# Nanobody variants against a phenylalanine–tRNA ligase domain

The target was the FDX-ACB domain of the phenylalanine–tRNA ligase beta subunit from Staphylococcus haemolyticus.

Target sequence: PKFPGVTRDIALEVNHDVPSSELKQIIHNNGEDILQSTLVFDVYEGEHLEKGKKSVAIRLNYLDTEDTLTDERVSKIHDKILEALQAQGATIR

Starting nanobody, numbered sequentially: QLQLVESGGGLVQAGGSMRLSCAASRNIEDLLAGWHRQAPGKQRELVAKITGESISYADSVKGRFTISRDNTKNTVYLQMNSLKVEDTAVYYCAALNMLTGEPYWGQGTQVTVSS

This is the structural model for those sequences.
């Protein structure tokens, strides 16, 4: 790409029955035109979590194909994404 | 544009009951609605949520708290029974449009449970 992108990793604690596709849809719906991709790269359901919970790790890649992203713009959109995930019921780790 | 306003918080003795209300500025029947809380020094956590007729509770409140909704009044309720000091927190109403992803949060109402 012509301009540098920004990568942010998040970890979400959710009920076991929340599908990763639901989380990705919430993320994409709030990413506006700069969210290029999301990747679920880890799902953990081990014994150190409370029963009925899982941890989902997601990598968010931000890129503006026409300009350099500012920290302010990325942070604003990233915070909106986190607020939407929390409204769904996720805990941000 | 959606506004959520919580009410019903205050001081209550342990073992007591309290009902929180979240008034929405328009119909929210098709939205996910929920109650969250943030205790001092802790991260905000889900307490209860309702989507259509599907209801979910945090383990710490199951059997003591009940979420309900009255769509004719655009209001979501949280009935809290058998209150414990550990339930002390600021309680927030939230809604999420599952089609658009747009989140909405209220300002919060303080609940203080004294021993």
């Amino acid at each position: 790409p012509k301009f540098p992108g920004v990568t942010r990793d998040i970890a979400l604690e959710v009920n076991h029955d929340v599908p990763s596709s639901e989380l990705k849809q919430i993320i994409h719906n709030n990413g506006e035109d700069i969210l290029q991709s999301t990747l679920v790269f880890d799902v953990y359901e081990g014994e150190h979590l409370e029963k009925g919970k899982k941890s989902v790790a997601i990598r968010l890649n931000y890129l503006d194909t026409e300009d350099t992203l500012t920290d302010e713009r990325v942070s604003k959109i990233h915070d909106k994404i986190l607020e939407a995930l929390q409204a769904q019921g996720a805990t941000i780790r | 544009q959606l506004q959520l306003v919580e009410s019903g918080g205050g001081l209550v003795q342990a073992g007591g009951s309290m009902r929180l209300s979240c008034a929405a500025s328009r119909n929210i029947e098709d939205l996910l609605a929920g109650w969250h809380r943030q205790a001092p020094g802790k991260q905000r956590e889900l307490v209860a949520k309702i989507t259509g007729e599907s209801i979910s509770y945090a383990d710490s409140v199951k059997g003591r708290f009940t979420i309900s909704r009255d769509n004719t009044k655009n209001t979501v309720y949280l009935q809290m029974n058998s209150l414990k000091v550990e339930d002390t927190a600021v309680y927030y109403c939230a809604a999420l449009n599952m089609l658009t992803g747009e989140p909405y949060w209220g300002q919060g109402t303080q609940v203080t449970v004294s021993s």

The structures and binding effects described here were all predicted by computation, not measured.

## 1. Gly101Leu

In the predictions, the Gly101Leu variant seemed to bind far less strongly than the starting design, which remained the incumbent. Gly101, in the binder's CDR3, had hydrogen-bonded through its backbone to Asn30 on a target helix. With leucine, the binder could not be placed reliably, perhaps because a bulky, branched side chain fitted poorly so near the helix.

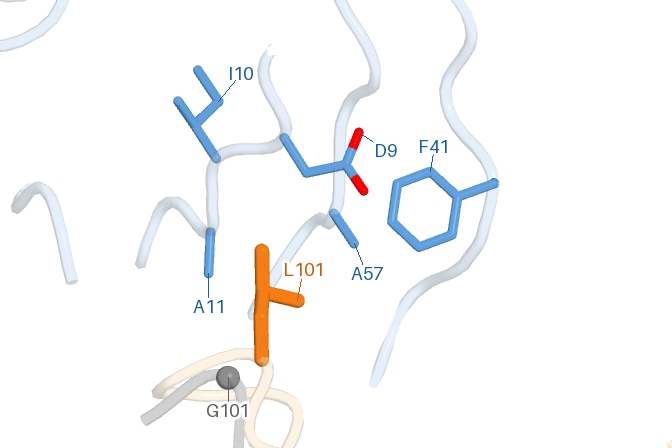
Gly101Leu, with the old binder laid onto the new pose, the old side chain gray, the new one orange, and target Asp9, Ile10, Ala11, Phe41 and Ala57 blue. Here and below, any dashes link polar atoms that lie close in one sampled model; only those that persist from model to model count as bonds in the text.

## 2. Gly101Ser

Versus the incumbent, Gly101Ser was predicted to be the stronger binder, and it was carried forward. Serine kept the backbone hydrogen bond to target Asn30, packed against Ile26 and Asn29, and added a hydrogen bond to Asn29. A short side chain with a hydroxyl plausibly suited this amide-rich surface. Elsewhere, binder Pro103 gained contact with target Lys80, while binder Arg44 lost its hydrogen bond to Gln86 and binder Met98 left Glu22.

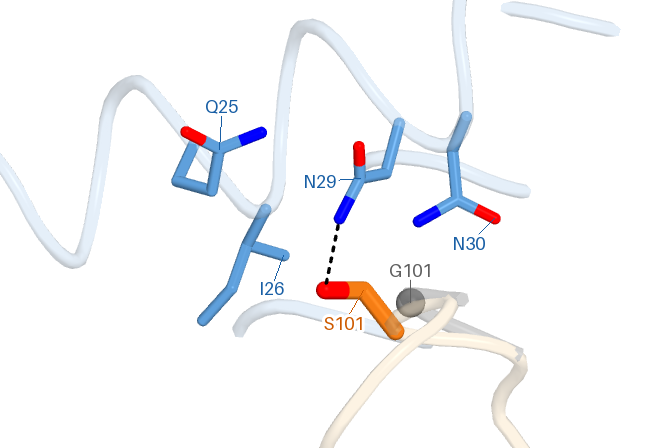
Gly101Ser beside target Gln25, Ile26, Asn29 and Asn30.

## 3. Thr100His + Ser101His

Thr100His + Ser101His against the incumbent gave a large advantage in predicted binding to the incumbent. Binder Thr100 had only grazed target Asn29 and Asn30, whereas Ser101 had hydrogen-bonded to both. The variant had no dependable pose. Two imidazole rings may have crowded this part of CDR3, but neither change was tested alone.

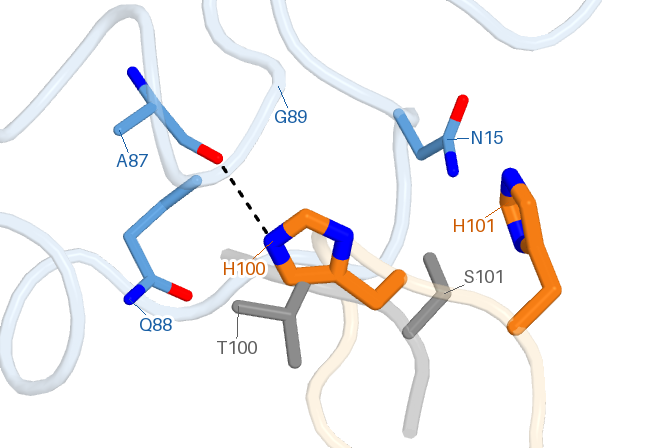
Thr100His + Ser101His, with the old binder laid onto the new pose, near target Asn15, Ala87, Gln88 and Gly89.

## 4. Thr51Tyr + Ser56Thr

Assessed for binding, Thr51Tyr + Ser56Thr was computed to be slightly stronger and became the incumbent. In CDR2, neither threonine nor tyrosine at 51 touched the target consistently. Ser56, hydrogen-bonded to target Asn15 at the start, had no steady contact by this stage, and Thr56 only brushed Asn15. Binder Arg44 regained its hydrogen bond to target Gln86, while binder Gln43 lost one to the Ile92 backbone. These contacts did not clearly explain the small gain, which could not be assigned to either change.

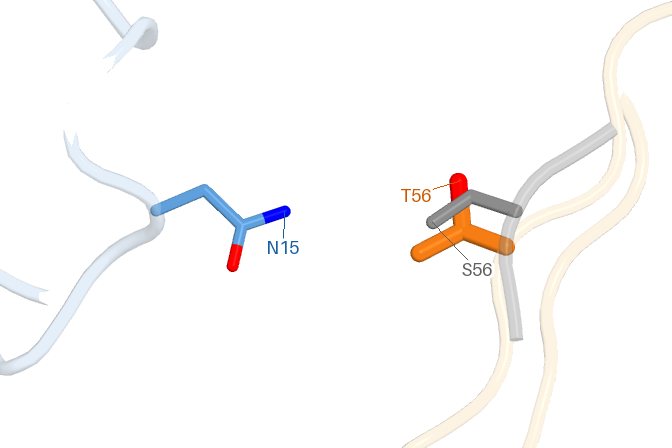
Ser56Thr beside target Asn15.

## 5. Leu32Arg

The model indicated that Leu32Arg greatly weakened the interface, so it was dropped. Leu32, in CDR1, had made only glancing contact with target Ala87 and Gln88, yet arginine left the binder without a reliable placement. A long, charged side chain may have been hard to accommodate there, as neither target residue offered an opposite charge.

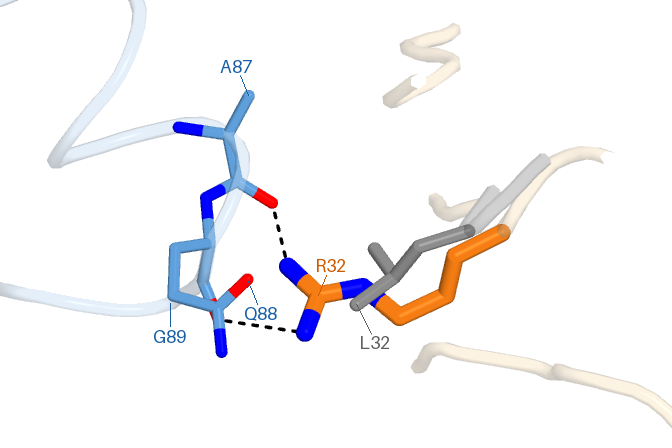
Leu32Arg with target Ala87, Gln88 and Gly89.

## 6. Pro103Gly

Pro103Gly, applied to the incumbent, yielded a far looser predicted binder and was not kept. The CDR3 proline had rested against target Lys80, Glu83 and Ala84, whereas glycine made no lasting contact. Other losses included the packing of binder Leu96 on Ala84 and the salt bridge from binder Glu102 to Lys80, although two hydrogen bonds appeared elsewhere. Removing the side chain probably both uncovered the target helix and made the loop more flexible.

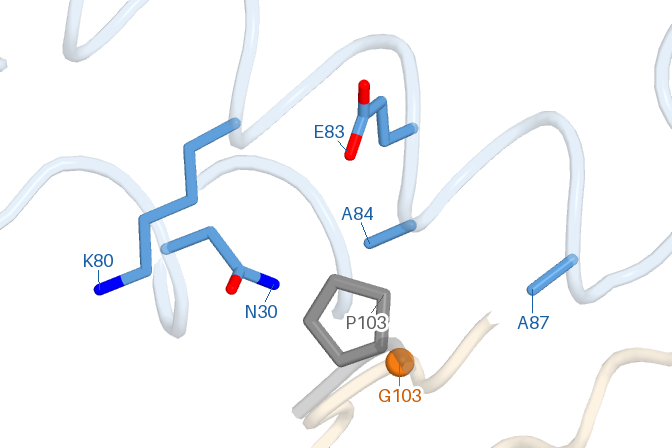
Pro103Gly with target Asn30, Lys80, Glu83, Ala84 and Ala87.

## 7. Ser101Met

As modelled, Ser101Met seemed to bind far less strongly than the incumbent, and serine stayed. Methionine lay against target Gln25, Ile26 and Asn29 and kept the backbone hydrogen bond to Asn30, but lost the hydrogen bond to Asn29. Binder Glu102 and Pro103 both disengaged from target Lys80, while binder Gln43 gained contacts with the target loop from Thr91 to Arg93. Wider packing apparently did not compensate for serine's compact, polar fit.

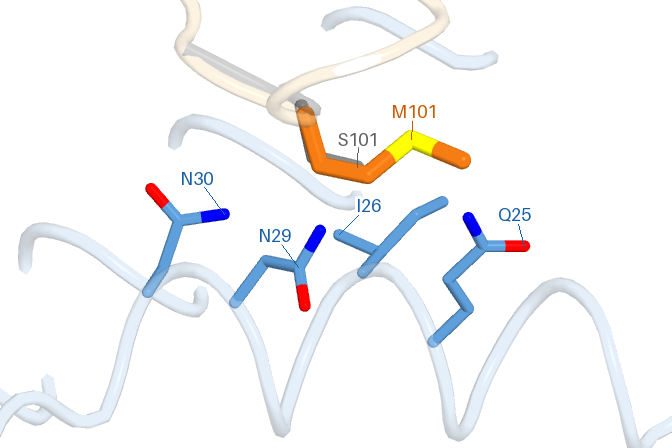
Ser101Met beside target Gln25, Ile26, Asn29 and Asn30.

## 8. Ser101Ile + Pro103Glu

Versus the incumbent, Ser101Ile + Pro103Glu was expected to be much the weaker binder and was set aside. Binder Ser101 had hydrogen-bonded to target Asn29 and Asn30, and Pro103 had covered Lys80, Glu83 and Ala84. No trustworthy pose emerged for the variant. Isoleucine replaced a hydroxyl with branched bulk, and glutamate may have been repelled by target Glu83; either could have been responsible.

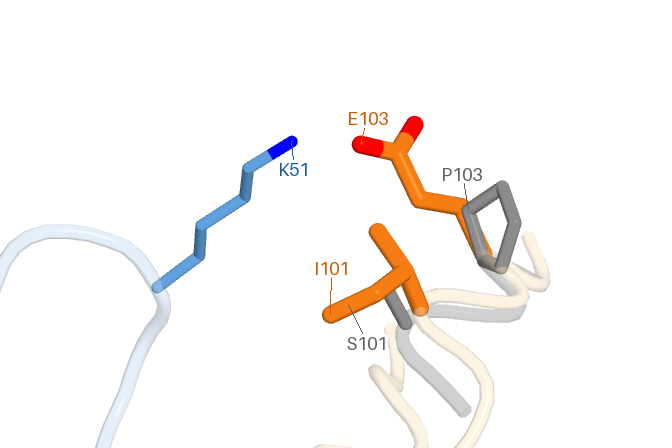
Ser101Ile + Pro103Glu, with the old binder laid onto the new pose, near target Lys51.

## 9. Ser101Gly

In predicted binding, Ser101Gly against the incumbent went to the incumbent. Glycine retained the backbone hydrogen bond to target Asn30 but gave up the packing on Ile26 and Asn29 and serine's hydrogen bond to Asn29. Binder Met98 and Leu99 recovered their contacts with target Glu22 and Asn29, respectively, without making up the difference. The reversal supported a contribution from the serine side chain itself.

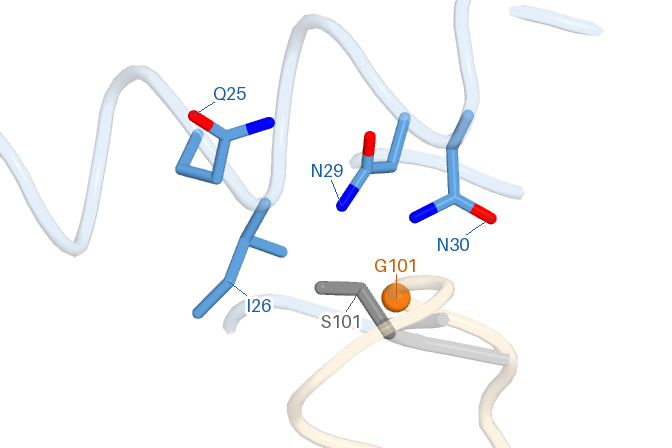
Ser101Gly beside target Gln25, Ile26, Asn29 and Asn30.

## 10. Lys49Asn + Leu96Ser

When its binding was computed, Lys49Asn + Leu96Ser came out far weaker than the incumbent and was discarded. Lys49 in CDR2 had hydrogen-bonded to the backbone of target Gln88, and Leu96 in CDR3 had packed against the helical Ala84, Ala87 and Gln88. The variant's placement was uncertain. Asparagine may have lacked the reach, or serine the hydrophobic surface, to hold this patch.

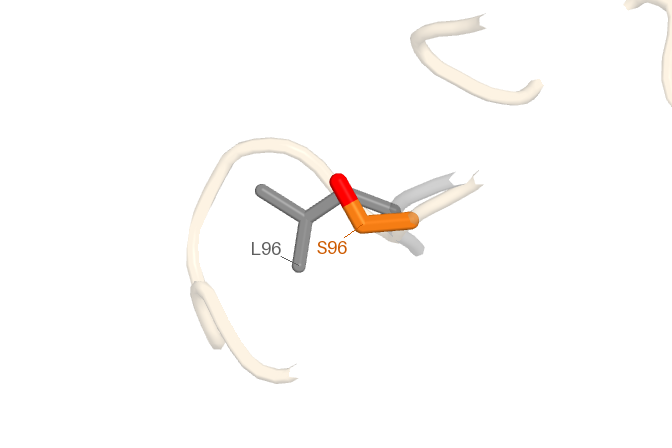
Leu96Ser, with the old binder laid onto the new pose and no target residue close enough to draw.

## 11. Ile28Val + Ser101Gly

According to the model, Ile28Val + Ser101Gly weakened the interface, and the incumbent stood. Position 28, in CDR1, had no consistent target contact with either side chain. Gly101 again kept only its backbone hydrogen bond to target Asn30, though binder Leu32 and Leu96 gained packing on Gln88 and Ile26, respectively. The outcome resembled Ser101Gly alone, suggesting that valine mattered little.

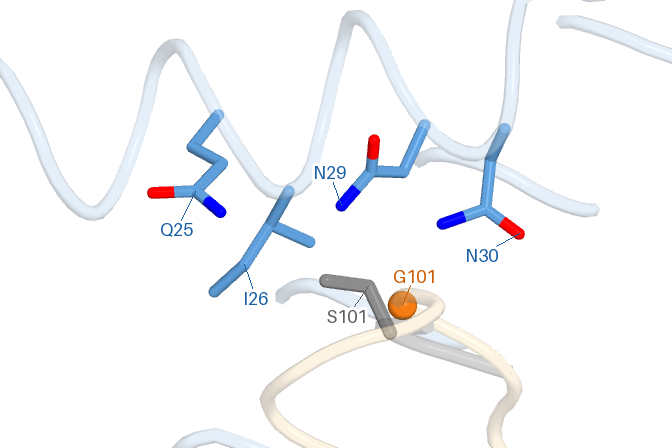
The Ser101Gly change of this pair, with target Gln25, Ile26, Asn29 and Asn30.

## 12. Ser101Lys

Applying Ser101Lys yielded a looser binder in the prediction, so it was not retained. Like methionine, lysine stretched across target Gln25, Ile26 and Asn29, keeping the backbone bond to Asn30 but not the hydrogen bond to Asn29. Its penalty was smaller than methionine's, possibly because the binder's contacts with target Lys80 survived and binder Thr100 gained a backbone hydrogen bond to Asn29.

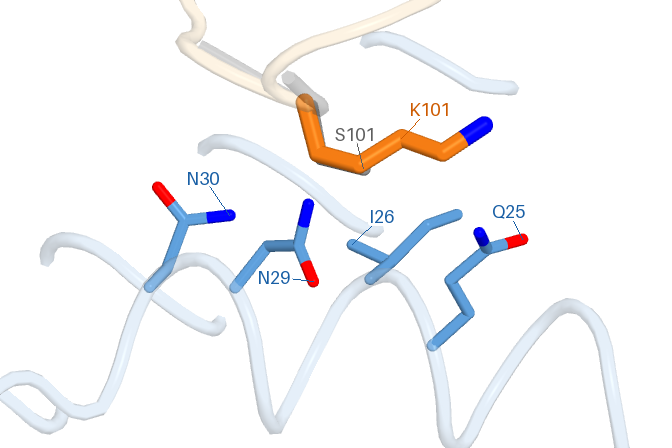
Ser101Lys beside target Gln25, Ile26, Asn29 and Asn30.

## 13. Pro103Ala

The Pro103Ala variant appeared, by computation, to bind more strongly than the incumbent and replaced it. Proline had touched target Lys80, Glu83 and Ala84, while alanine touched only Ala84. Binder Leu96 also lost Ala84, and binder Glu102 lost its salt bridge to Lys80, so the contacts did not explain the gain. Both losses had accompanied Pro103Gly too, making them unlikely to account for that outcome alone. Alanine may have relaxed proline's backbone constraint while keeping the methyl contact that glycine lacked.

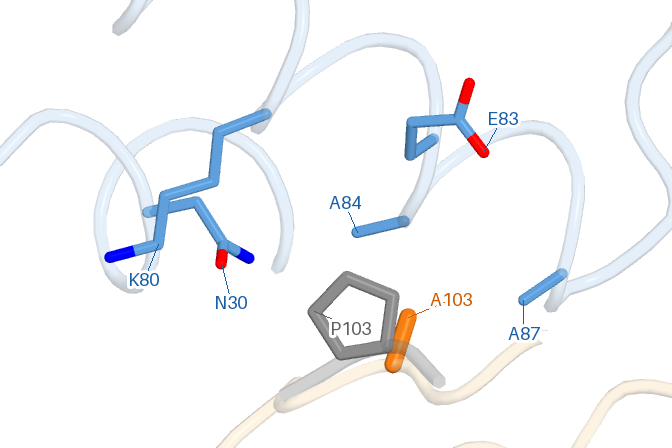
Pro103Ala with target Asn30, Lys80, Glu83, Ala84 and Ala87.

## 14. Lys49Gln + Ala94Thr

Compared with the incumbent, Lys49Gln + Ala94Thr was predicted to be a far weaker binder and was dropped. Binder Gln49 kept the hydrogen bond to the target's Gln88 backbone and added one to that of Ala87. Ala94 in CDR3 had packed against Ala87, but threonine made no steady contact. In the framework, His36 shifted from target Ala87 to Gln86, Arg44 lost its bond to Gln86, and Leu46 left Gly89. Threonine's bulk may have disturbed a close fit, though the loss of lysine's charge could also have mattered.

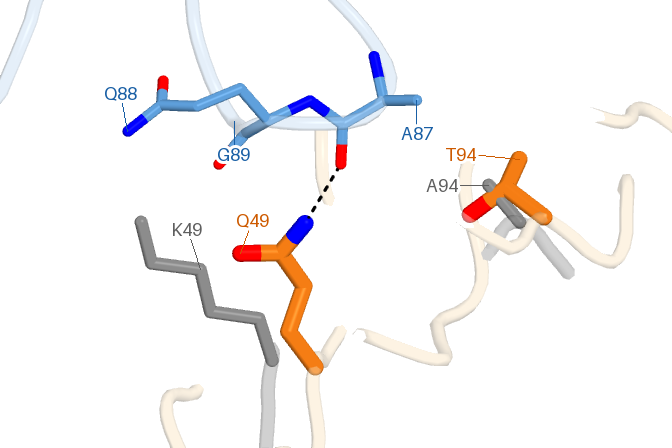
Lys49Gln + Ala94Thr with target Ala87, Gln88 and Gly89.

## 15. Thr100Ser + Ala103Thr

Thr100Ser + Ala103Thr against the incumbent left the incumbent far ahead in modelled binding. Binder Thr100 had made a backbone hydrogen bond to target Asn29, and Ala103 had sat against Ala84. The variant gave no credible pose. Since serine could in principle keep a backbone bond, crowding by the branched Thr103 was a plausible cause, but it was not isolated.

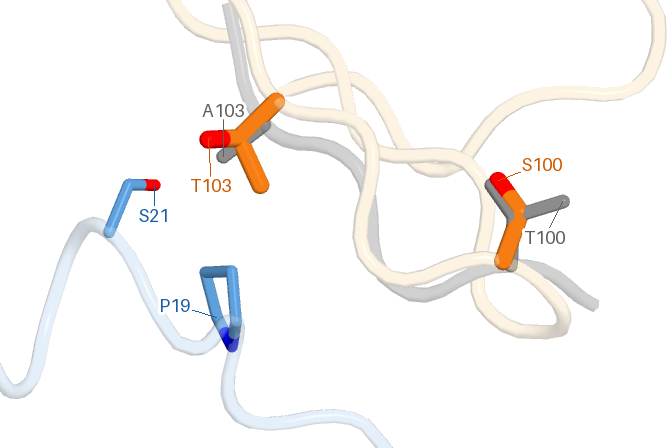
Thr100Ser + Ala103Thr, with the old binder laid onto the new pose, near target Pro19 and Ser21.

## 16. Leu32Gln

Evaluated for binding, Leu32Gln was computed to be about as strong as the incumbent, which stayed. Where leucine had skimmed target Ala87 and Gln88, glutamine hydrogen-bonded to the Ala87 backbone. Losses elsewhere may have offset this: binder Arg44 gave up its bonds to Glu83 and Gln86, and binder Ala94 its packing on Ala87. The position thus tolerated a neutral amide much better than arginine.

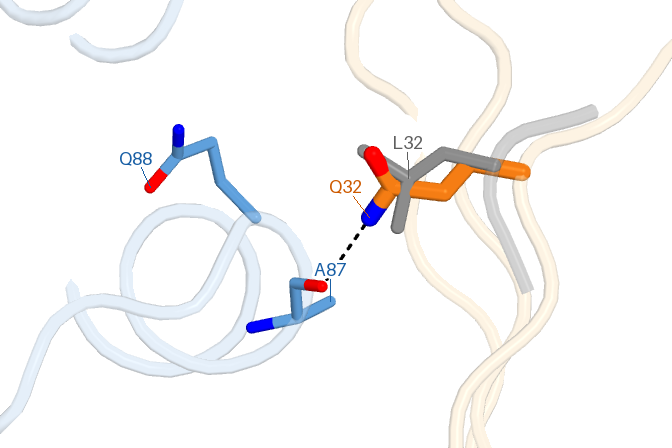
Leu32Gln beside target Ala87 and Gln88.

## 17. Thr56Leu + Leu96Tyr

Thr56Leu + Leu96Tyr produced a binder expected to be far looser than the incumbent and was not kept. Binder Thr56 had scarcely reached target Asn15, while Leu96 had packed against Ala87 and Gln88. The variant could not be positioned with confidence. Tyrosine may have been too large for leucine's place on the helix, although a contribution from Thr56Leu could not be excluded.

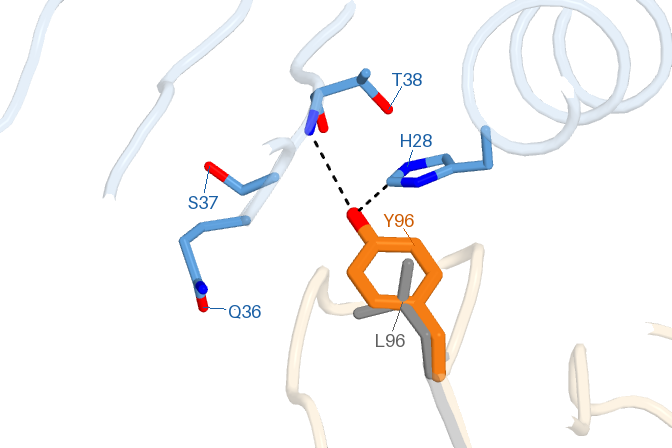
Leu96Tyr, with the old binder laid onto the new pose, near target His28, Gln36, Ser37 and Thr38.

## The final design

The best design carried Thr51Tyr + Ser56Thr + Gly101Ser + Pro103Ala. It was predicted to bind far better than the start, with a confidently modelled interface.

Final sequence: QLQLVESGGGLVQAGGSMRLSCAASRNIEDLLAGWHRQAPGKQRELVAKIYGESITYADSVKGRFTISRDNTKNTVYLQMNSLKVEDTAVYYCAALNMLTSEAYWGQGTQVTVSS

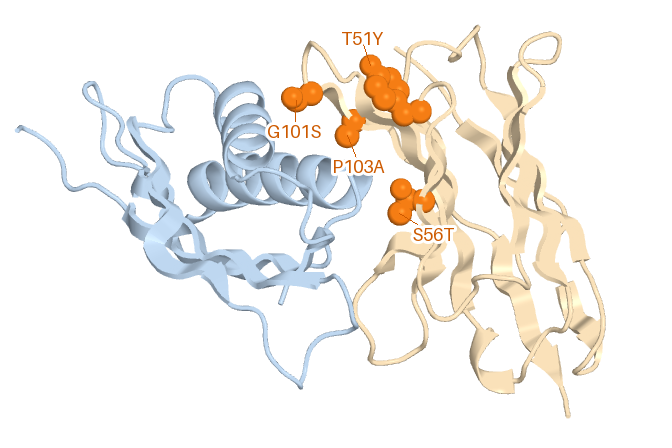
The whole final complex, with the target pale blue, the binder pale orange and the side chains that differ from the start as orange spheres.

## What this target wants from a binder

The predictions favored close, largely nonpolar packing on the target helix from Glu83 to Gln88: small alanines at binder positions 94 and 103, leucine at 96, and the framework rings of His36 and Trp105, with Leu46 against the adjoining Gly89. Polar contacts surrounded this patch. Binder Arg44 bonded to target Glu83 and Gln86, Trp105 to Glu83, and Lys49 to the Gln88 backbone. The framework residues were never varied, so their importance was inferred from contacts alone.

On the target helix bearing Ile26, Asn29 and Asn30, the predictions favored a small hydrogen-bonding side chain at binder position 101, supported by backbone bonds from positions 100 and 101. Serine at 101 and alanine at 103 were the two gains established by single changes.

The predictions disfavored leucine, methionine or lysine at 101, glycine at 101 or 103, and arginine at 32. Paired changes involving 49, 94 or 96, or placing threonine or glutamate at 103, also fared badly, though the blame could not be divided. Overall, a compact fit against the two helices appeared to matter more for predicted binding than reaching additional target residues.